# Editing a nanobody against a RimJ/RimL family N-acetyltransferase

Our target is a RimJ/RimL family protein N-acetyltransferase from Robiginitomaculaceae.

Target sequence: MREIIETENLVLRQLKDKDAMALSKYGSNFDIARMTGSFPHPFPLISAEFKIMHLRSMHERGLAYPYAITENGSDEMIGIMDLCRKSDEDTLEIGYWIAEPAWGKGYASEAGQAILAEADASLKPKKVIAGAFTDNPASHRVLEKMGFMPTGKTEMYFSMARMEKADSALFEREAVSIMNGG

Starting nanobody, numbered sequentially: QVQLVESGGSLVQPGGSLRLSCAASGRTDSLFYMGWFRQAPGKEREFVAAIDLLDGIANYADSAKGRFTLSRDNTKNTVYLQMNSLKPDDTAVYYCAAAQSFWHIGSRSRYDYWGQGTQVTVSS

Modelled complex:
């Protein structure tokens, strides 16, 4: 995976320790927290610092590929998109968030398409999976724009912010077929 | 890879107490969370409690708050669920689970590893 991925409107870069401030600030938005499986509410700075350090450590070990999302001309992180290796190692799981001030600009799908193209070229996963809460239609649309297809399956997920189970629709994206051009 | 081994499930009387243990082995330094789920006969598996392995903060389902305490051994990759004031409704197979994925908007971290479960029965 390249260290920097440039798109039309975004720069996707490696996480930095300072990004914990943006994670704590923007991740404390309850609408973001309620739709993730792992964000505490509120999101304390010390917790964000631990998460950033751990994600960077996982990247060094080849277990995850997190990118800070920034707008062109800015180094302020406005989101993270991560590819995490699953226990079978040939499968990656994608997760992301976008800061509320940056919503409605198509950034999640723009970043996702670029990151997945890079993963297809450098990691060559057999499959990428994702989940989205059944009550989160915006994320369903983003995943479909990124080439994911619903599997028709749901499963129970724990939401840290909601402190309750919620149903998540499962999505898959298969390896890019070289026969697609035929 | 991560392996999870539960222990401590037993038959107890209503109002009694029980402590469950879950030991994690393998690549445990990749984990963000460990926790407990339970499944009663004919019901879906439901969340009970989880602890953030990085900052030590535990979170509880409403059914567990005030009665159950989740803790972690700082020198081991072991978590404990102390269950007090047990009720017949707490009867279930209790599963330890661990997650190595942190987060994603619109997609949940699924718990990546599961134990085989330990039976808790609350009956007089």
């Amino acid at each position: 995976m390249r260290e920097i991925i440039e798109t039309e409107n975004l720069v996707l870069r490696q996480l930095k320790d300072k990004d914990a401030m943006a994670l704590s600030k923007y991740g404390s938005n309850f609408d973001i927290a309620r739709m993730t499986g792992s964000f505490p509410h509120p999101f304390p700075l010390i917790s964000a610092e631990f998460k950033i350090m751990h994600l960077r450590s996982m990247h060094e070990r080849g277990l995850a590929y997190p990118y800070a999302i920034t707008e062109n001309g800015s180094d302020e992180m406005i989101g993270i998109m991560d590819l995490c290796r699953k226990s079978d190692e040939d499968t990656l799981e994608i997760g992301y968030w976008i800061a509320e001030p940056a919503w409605g600009k198509g950034y999640a799908s723009e970043a996702g398409q670029a990151i997945l193209a890079e993963a297809d070229a450098s990691l060559k996963p057999k499959k990428v999976i994702a989940g989205a809460f059944t009550d989160n239609p915006a994320s369903h649309r983003v995943l479909e724009k990124m080439g994911f297809m619903p599997t028709g399956k749901t499963e129970m997920y724990f939401s840290m912010a909601r402190m309750e189970k919620a149903d998540s629709a499962l999505f898959e994206r298969e390896a890019v077929s070289i026969m697609n051009g035929g | 890879q991560v392996q999870l081994v539960e222990s401590g499930g037993s038959l107890v009387q209503p109002g009694g107490s029980l402590r469950l243990s879950c030991a994690a082995s393998g690549r445990t330094d990749s984990l963000f969370y460990m926790g407990w789920f339970r499944q009663a006969p004919g019901k879906e598996r439901e969340f009970v409690a989880a602890i953030d392995l990085l900052d030590g903060i535990a979170n509880y389902a409403d059914s567990a708050k005030g009665r159950f305490t989740l803790s972690r051994d700082n020198t081991k990759n072991t978590v404990y669920l102390q269950m007090n004031s047990l009720k017949p409704d707490d009867t279930a197979v209790y599963y330890c689970a661990a997650a190595q994925s942190f987060w994603h908007i619109g997609s949940r971290s699924r718990y990546d590893y599961w134990g085989q479960g330990t039976q808790v029965t609350v009956s007089s």

Every structure and change in binding we discuss is predicted, and none is measured.

## 1. S30I and R108P

Binder Ser30 grazes target Met58 and Leu63, while Arg108 lies against target Tyr157 and shares a backbone hydrogen bond with Gly131. Predicted affinity increases, making this mutant the incumbent. Ile30 packs against Met58 and Leu63, whereas Pro108 only brushes target Glu155. Better hydrophobic contact and a stiffer CDR3 could both contribute.

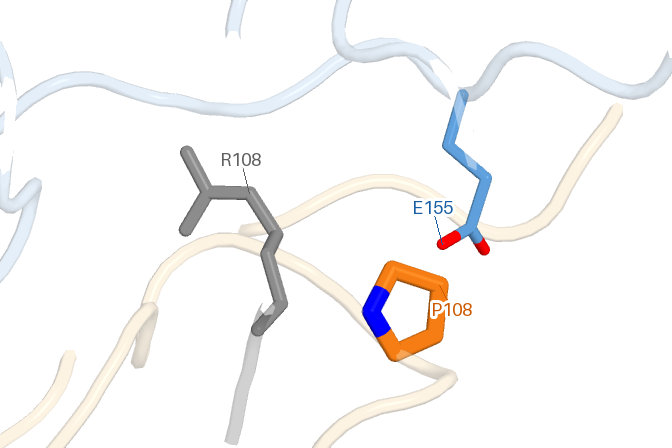
R108P near target Glu155, old binder overlaid on the new pose, with the old side chain gray, the new orange and target residues blue. The close-ups each come from a single predicted structure, whose polar contacts are dashed; the text goes by what most predictions agree on, which may be fewer bonds.

## 2. R27K, L54F and R110L

Binder Arg27 sits near the like-charged target Arg61, and Leu54 contacts target Phe50, Lys51 and His54. Arg110 forms a salt bridge with target Glu93 and hydrogen-bonds to Lys86 and Ala130. The combination is predicted to be harmful, so the incumbent stays. Lys27 finds no lasting partner, Phe54 loses Lys51, and Leu110 keeps only the Lys86 bond. Perhaps nothing compensates for these losses.

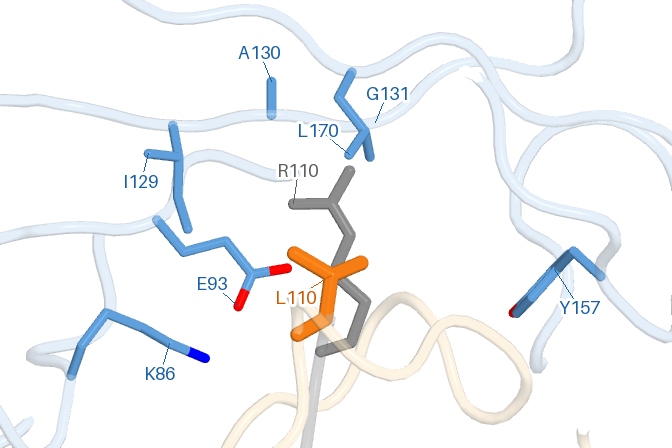
R110L among target Lys86, Glu93 and Ala130.

## 3. Y33K, G106L and S109K

Binder Tyr33 skims target Ser38 and Lys51, Gly106 pairs backbones with target Phe158, and Ser109 hydrogen-bonds to target Glu155. Predicted affinity decreases sharply, and we drop the mutant. Its placement is too uncertain for contacts to explain why.

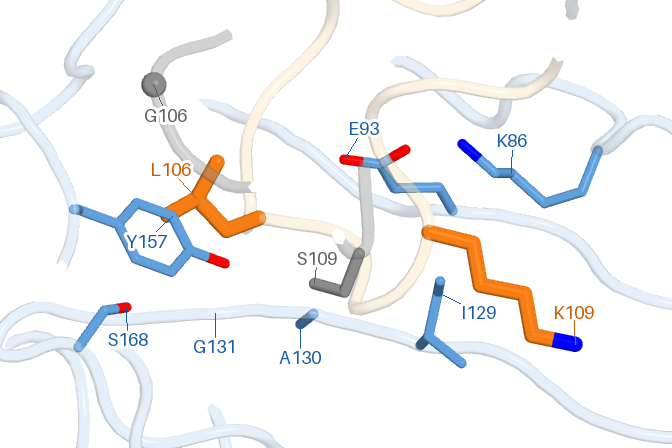
G106L and S109K overlaid on the earlier pose, with target Glu93, Gly131 and Tyr157.

## 4. I57E and S109N

Binder Ile57 lightly touches target Ser47, and Ser109 has its bond to target Glu155. These edits are predicted to be harmful and are discarded. Asn109 preserves that bond, but Glu57 gains no stable partner. The cost may lie in binder Phe47 and Ala61 losing target Met160 and Phe158, respectively.

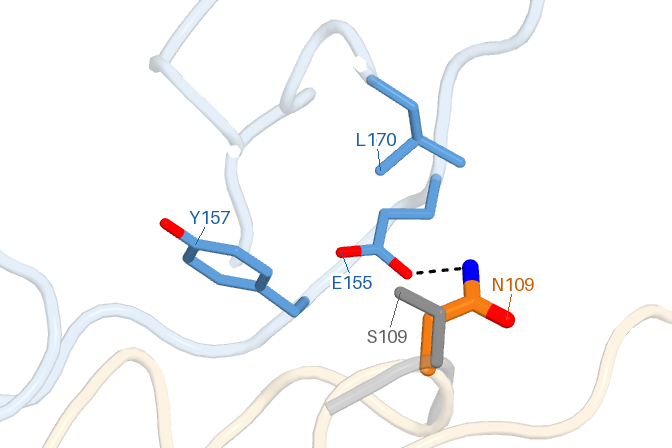
S109N beside target Glu155 and Tyr157.

## 5. I30L, N59A and S101A

Binder Ile30 rests on target Met58 and Leu63, Asn59 on target Met160, and Ser101 hydrogen-bonds to target Glu93. Predicted affinity decreases, leaving the incumbent in place. Leu30 loses Met58, Ala59 shifts to target Phe158, and Ala101 lacks the hydroxyl for Glu93. Smaller or differently branched side chains may fit less snugly.

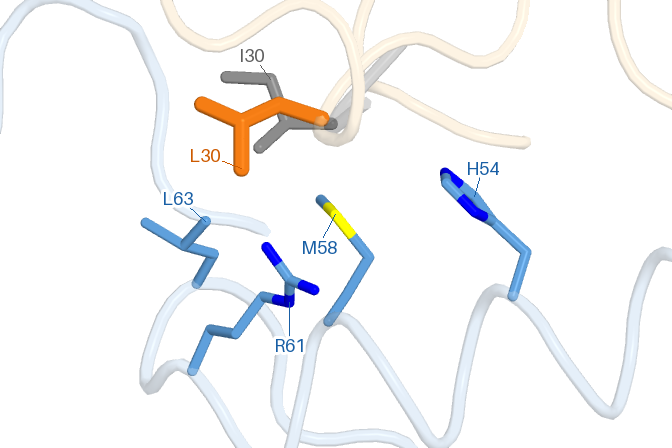
I30L with target Met58 and Leu63.

## 6. F32Y, L54F and A99R

Binder Phe32 contacts target Lys51, His54 and Leu55, with Leu54 on the same helix. Ala99 has no regular partner. We get a large increase in predicted affinity, and a new incumbent.

Tyr32 packs against target Phe50, Lys51 and His54 and hydrogen-bonds to the Lys51 backbone, while Phe54 rests on Phe50. Arg99 forms a salt bridge with target Glu93, despite the positive Lys86 nearby. Binder Gln100 also resettles against target His54, Leu63 and Cys84. The new polar bonds plausibly help, though we cannot separate the edits.

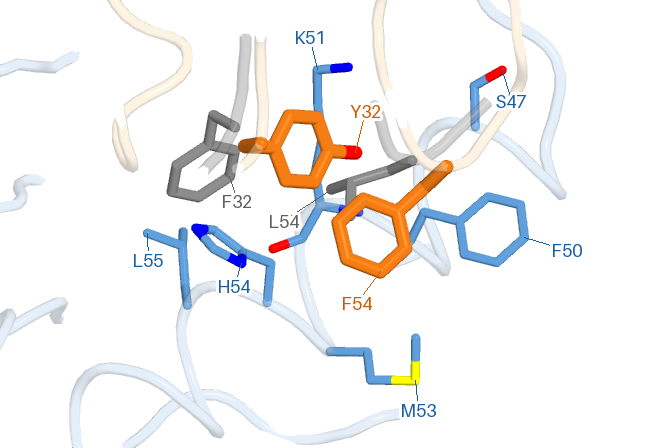
F32Y and L54F along target Phe50, Lys51 and His54.

## 7. F102Q and G106F

Binder Phe102 nestles among target Phe39, Lys51 and Leu55, and Gly106 bonds to the target's Phe158 backbone. The pair is predicted to be very harmful, so we keep the incumbent. Gln102 hydrogen-bonds to target Lys51 and Asp82 but loses Phe39. Phe106 trades its backbone bond for packing on target Gly37, Tyr157 and Met160. Polar bonds may be poor substitutes for an enclosed aromatic ring.

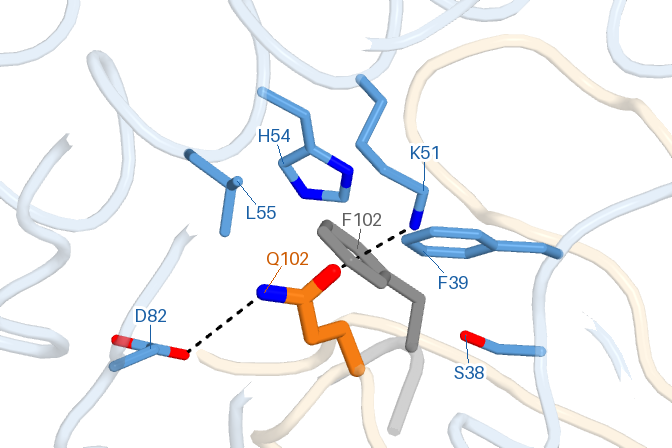
F102Q among target Phe39, Lys51, Leu55 and Asp82.

## 8. Y32M and P108M

Binder Tyr32 holds target Phe50, Lys51 and His54, and Pro108 now leans on target Glu155. Predicted affinity decreases steeply, and neither edit is kept. Met32 loses Phe50 and the bond to the Lys51 backbone, while Met108 hardly reaches Glu155. Flexible methionines probably cannot hold the shape that the rings provide.

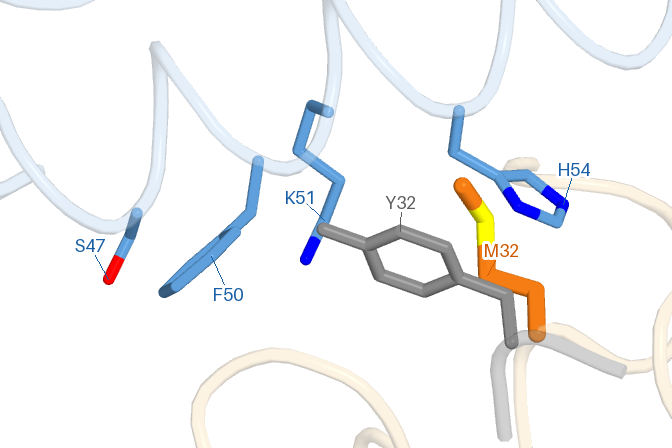
Y32M against target Phe50, Lys51 and His54.

## 9. Y32R, D52Y and Q100R

Alongside Tyr32 on the target helix, binder Asp52 forms a salt bridge with target Lys51. Gln100 contacts target His54, Leu63 and Cys84. This mutant is predicted to be severely harmful and is set aside. No reliable pose emerges, so we can only suspect that added positive charge suits this lysine-bearing surface poorly.

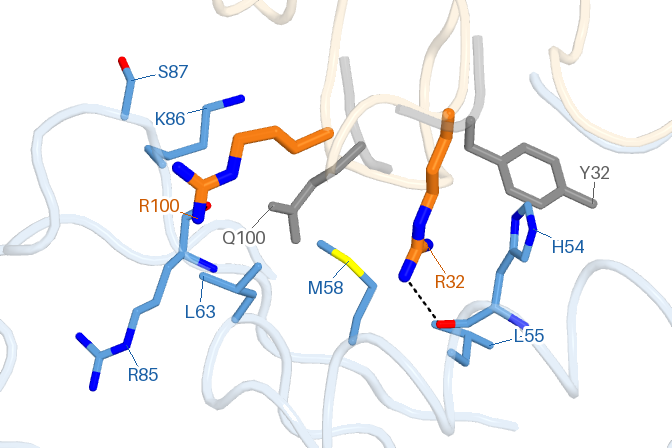
Q100R and Y32R with target His54, Leu63 and Lys86.

## 10. Q100E, F102Y and W103F

Binder Gln100 bonds to target His54 and Leu63, and Phe102 contacts target Phe39, Lys51 and Leu55. Trp103 fills a pocket lined by target Thr36, Phe39, Ile80 and Gly95 through Trp97, hydrogen-bonding to Asp82. Predicted affinity decreases greatly, and the incumbent stands. Glu100 switches to a salt bridge with target Lys86, and Tyr102 loses Lys51. Phe103 loses Phe39, Ile80 and Asp82, suggesting that this pocket needs tryptophan's size and its ring NH.

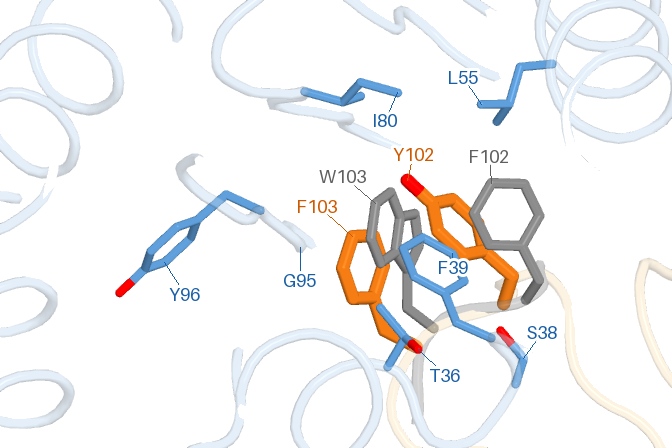
W103F and F102Y among target Thr36, Phe39 and Ile80.

## 11. R99S, F102V and R110N

Binder Arg99 and Arg110 both pair with target Glu93, while Phe102 touches target Phe39. The edits are predicted to be harmful and go no further. Ser99 has no persistent contact, Asn110 moves to target Tyr157, and Val102 keeps Lys51 and Leu55 but misses Phe39. Giving up both salt bridges and the ring contact is the likely cost.

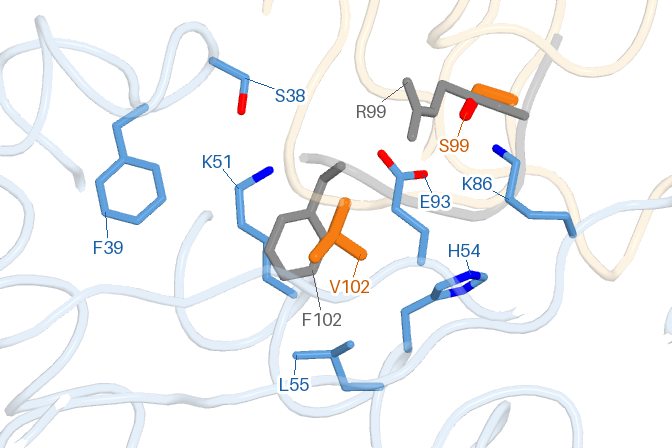
F102V and R99S with target Phe39, Leu55 and Glu93.

## 12. G106K and R110L

Binder Gly106 bonds to the target's Phe158 backbone, and Arg110 engages target Lys86, Glu93 and Ala130. Together the edits are predicted to be helpful, and this mutant becomes the incumbent. Lys106 lies along target Tyr157 and still bonds to Phe158. Leu110 keeps the Lys86 bond and packs on target Glu93 and Ile129. R110L also appeared in mutant 2, but now binder Arg99 pairs with Glu93, which may make Arg110 dispensable.

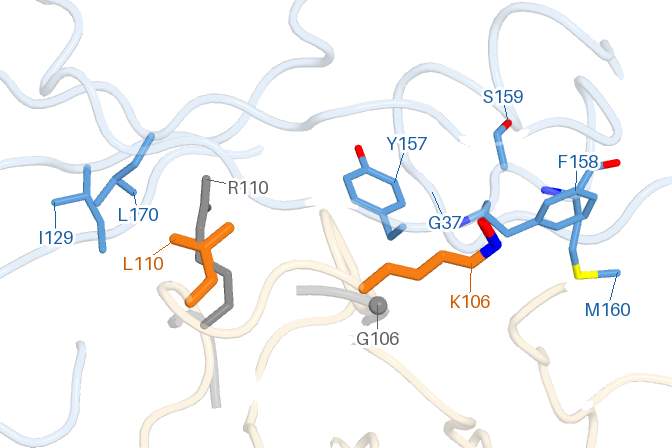
R110L and G106K with target Ile129, Tyr157 and Phe158.

## 13. N59V, F102E and P108R

Binder Asn59 touches target Met160, Phe102 sits between target Phe39 and the helix, and Pro108 meets target Glu155. A large decrease in predicted affinity rules this mutant out. Val59 keeps Met160, while Glu102 and Arg108 form salt bridges with target Lys51 and Glu155, respectively. But Glu102 loses Phe39 and His54, and burying a charge there probably costs more than pairing repays.

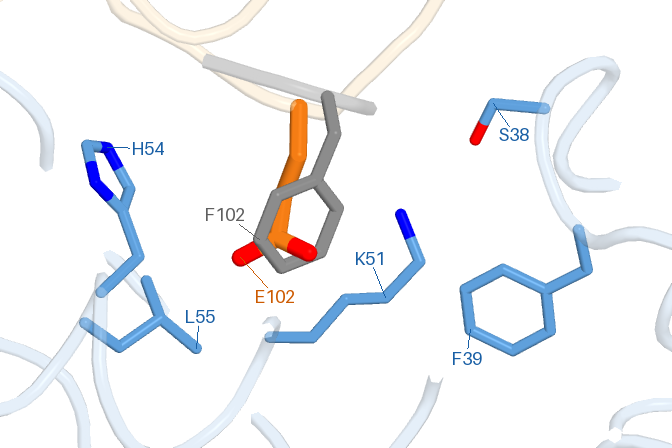
F102E among target Phe39, Lys51 and Leu55.

## 14. D29S, H104T and K106L

Binder Asp29 forms a salt bridge with target Arg61, His104 bonds to the backbones of target Thr36 and Gly131, and Lys106 to that of Phe158. The set is predicted to be strongly harmful, and the incumbent remains. Ser29 offers Arg61 only a hydrogen bond, Thr104 loses its backbone partners, and Leu106 packs on target Tyr157 and Phe158 without bonding. The weakened polar anchoring may be responsible.

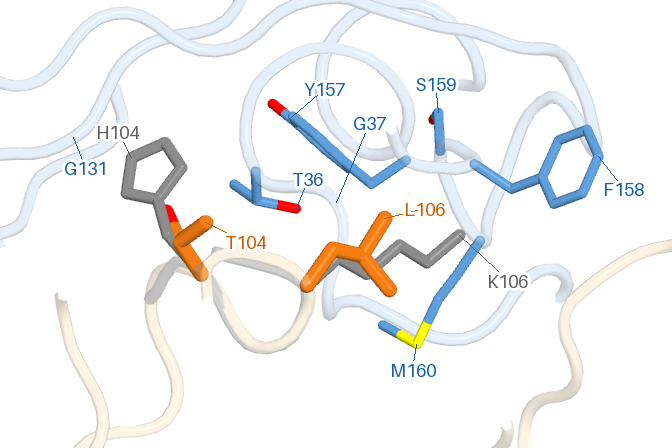
K106L and H104T with target Thr36, Gly131 and Phe158.

## 15. R27N and Y32P

Binder Arg27 still faces target Arg61, and Tyr32 spans target Phe50, Lys51 and His54. Predicted affinity decreases substantially, so we keep neither edit. Asn27 removes the like-charge pairing but gains no partner, and Pro32 retains only His54. Losing tyrosine's contacts seems to outweigh any electrostatic relief.

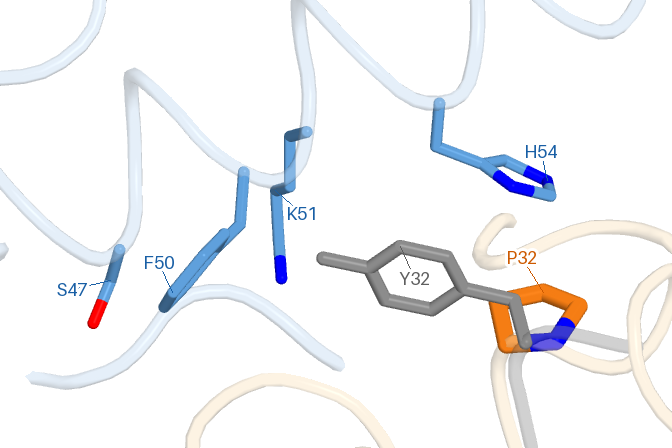
Y32P beside target Phe50, Lys51 and His54.

## 16. I57L and S107L

Binder Ile57 now rests on target Pro40, and Ser107 hydrogen-bonds to target Glu155. The edits are predicted to be harmless but bring no clear gain, so the incumbent stays. Leu57 keeps Pro40, while Leu107 packs on target Gly131, Glu155 and Ser168, perhaps offsetting the lost bond.

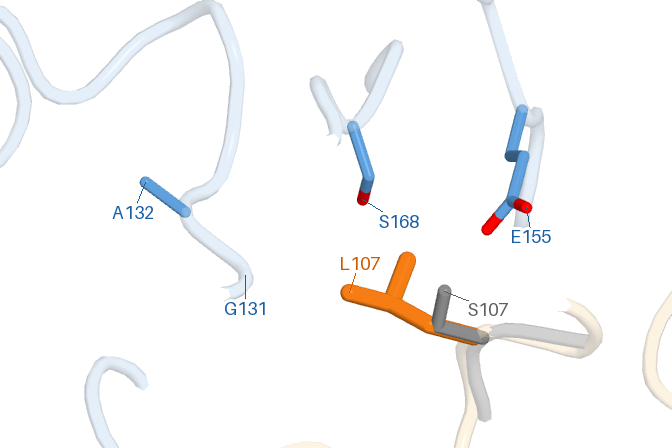
S107L among target Gly131, Glu155 and Ser168.

## What this target wants

Mutant 12 is best overall, carrying S30I, F32Y, L54F, A99R, G106K, R108P and R110L. Its predicted affinity is far above the starting nanobody's, and its modelled interface is confident.

Final sequence: QVQLVESGGSLVQPGGSLRLSCAASGRTDILYYMGWFRQAPGKEREFVAAIDLFDGIANYADSAKGRFTLSRDNTKNTVYLQMNSLKPDDTAVYYCAARQSFWHIKSPSLYDYWGQGTQVTVSS

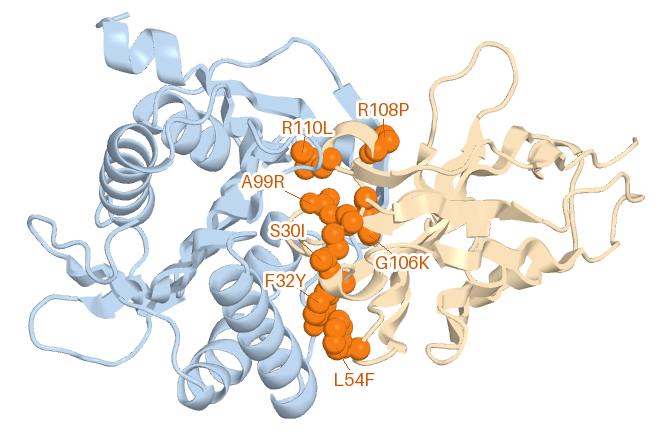
The final complex, with the target pale blue, the binder pale orange and changed side chains as orange spheres.

Because edits always come in groups, advice on single positions is inference. The predictions favor an aromatic core: binder Trp103 in the pocket by target Asp82, Phe102 against target Phe39, and Tyr32 on the helix bearing Lys51. Nearby, they favor hydrophobic Ile30 on target Met58 and Leu63.

Around that core, they favor complementary charges, with binder Asp29, Asp52 and Arg99 facing target Arg61, Lys51 and Glu93, respectively. Binder Gln100, His104 and Lys106 supply hydrogen bonds to the target backbone, and Leu110 suits target Ile129 when Arg99 is present. Binder positions 57 and 107 appear to tolerate leucine.

The predictions argue against shrinking the core rings, making position 102 polar, or giving up established packing and backbone bonds merely to gain a salt bridge.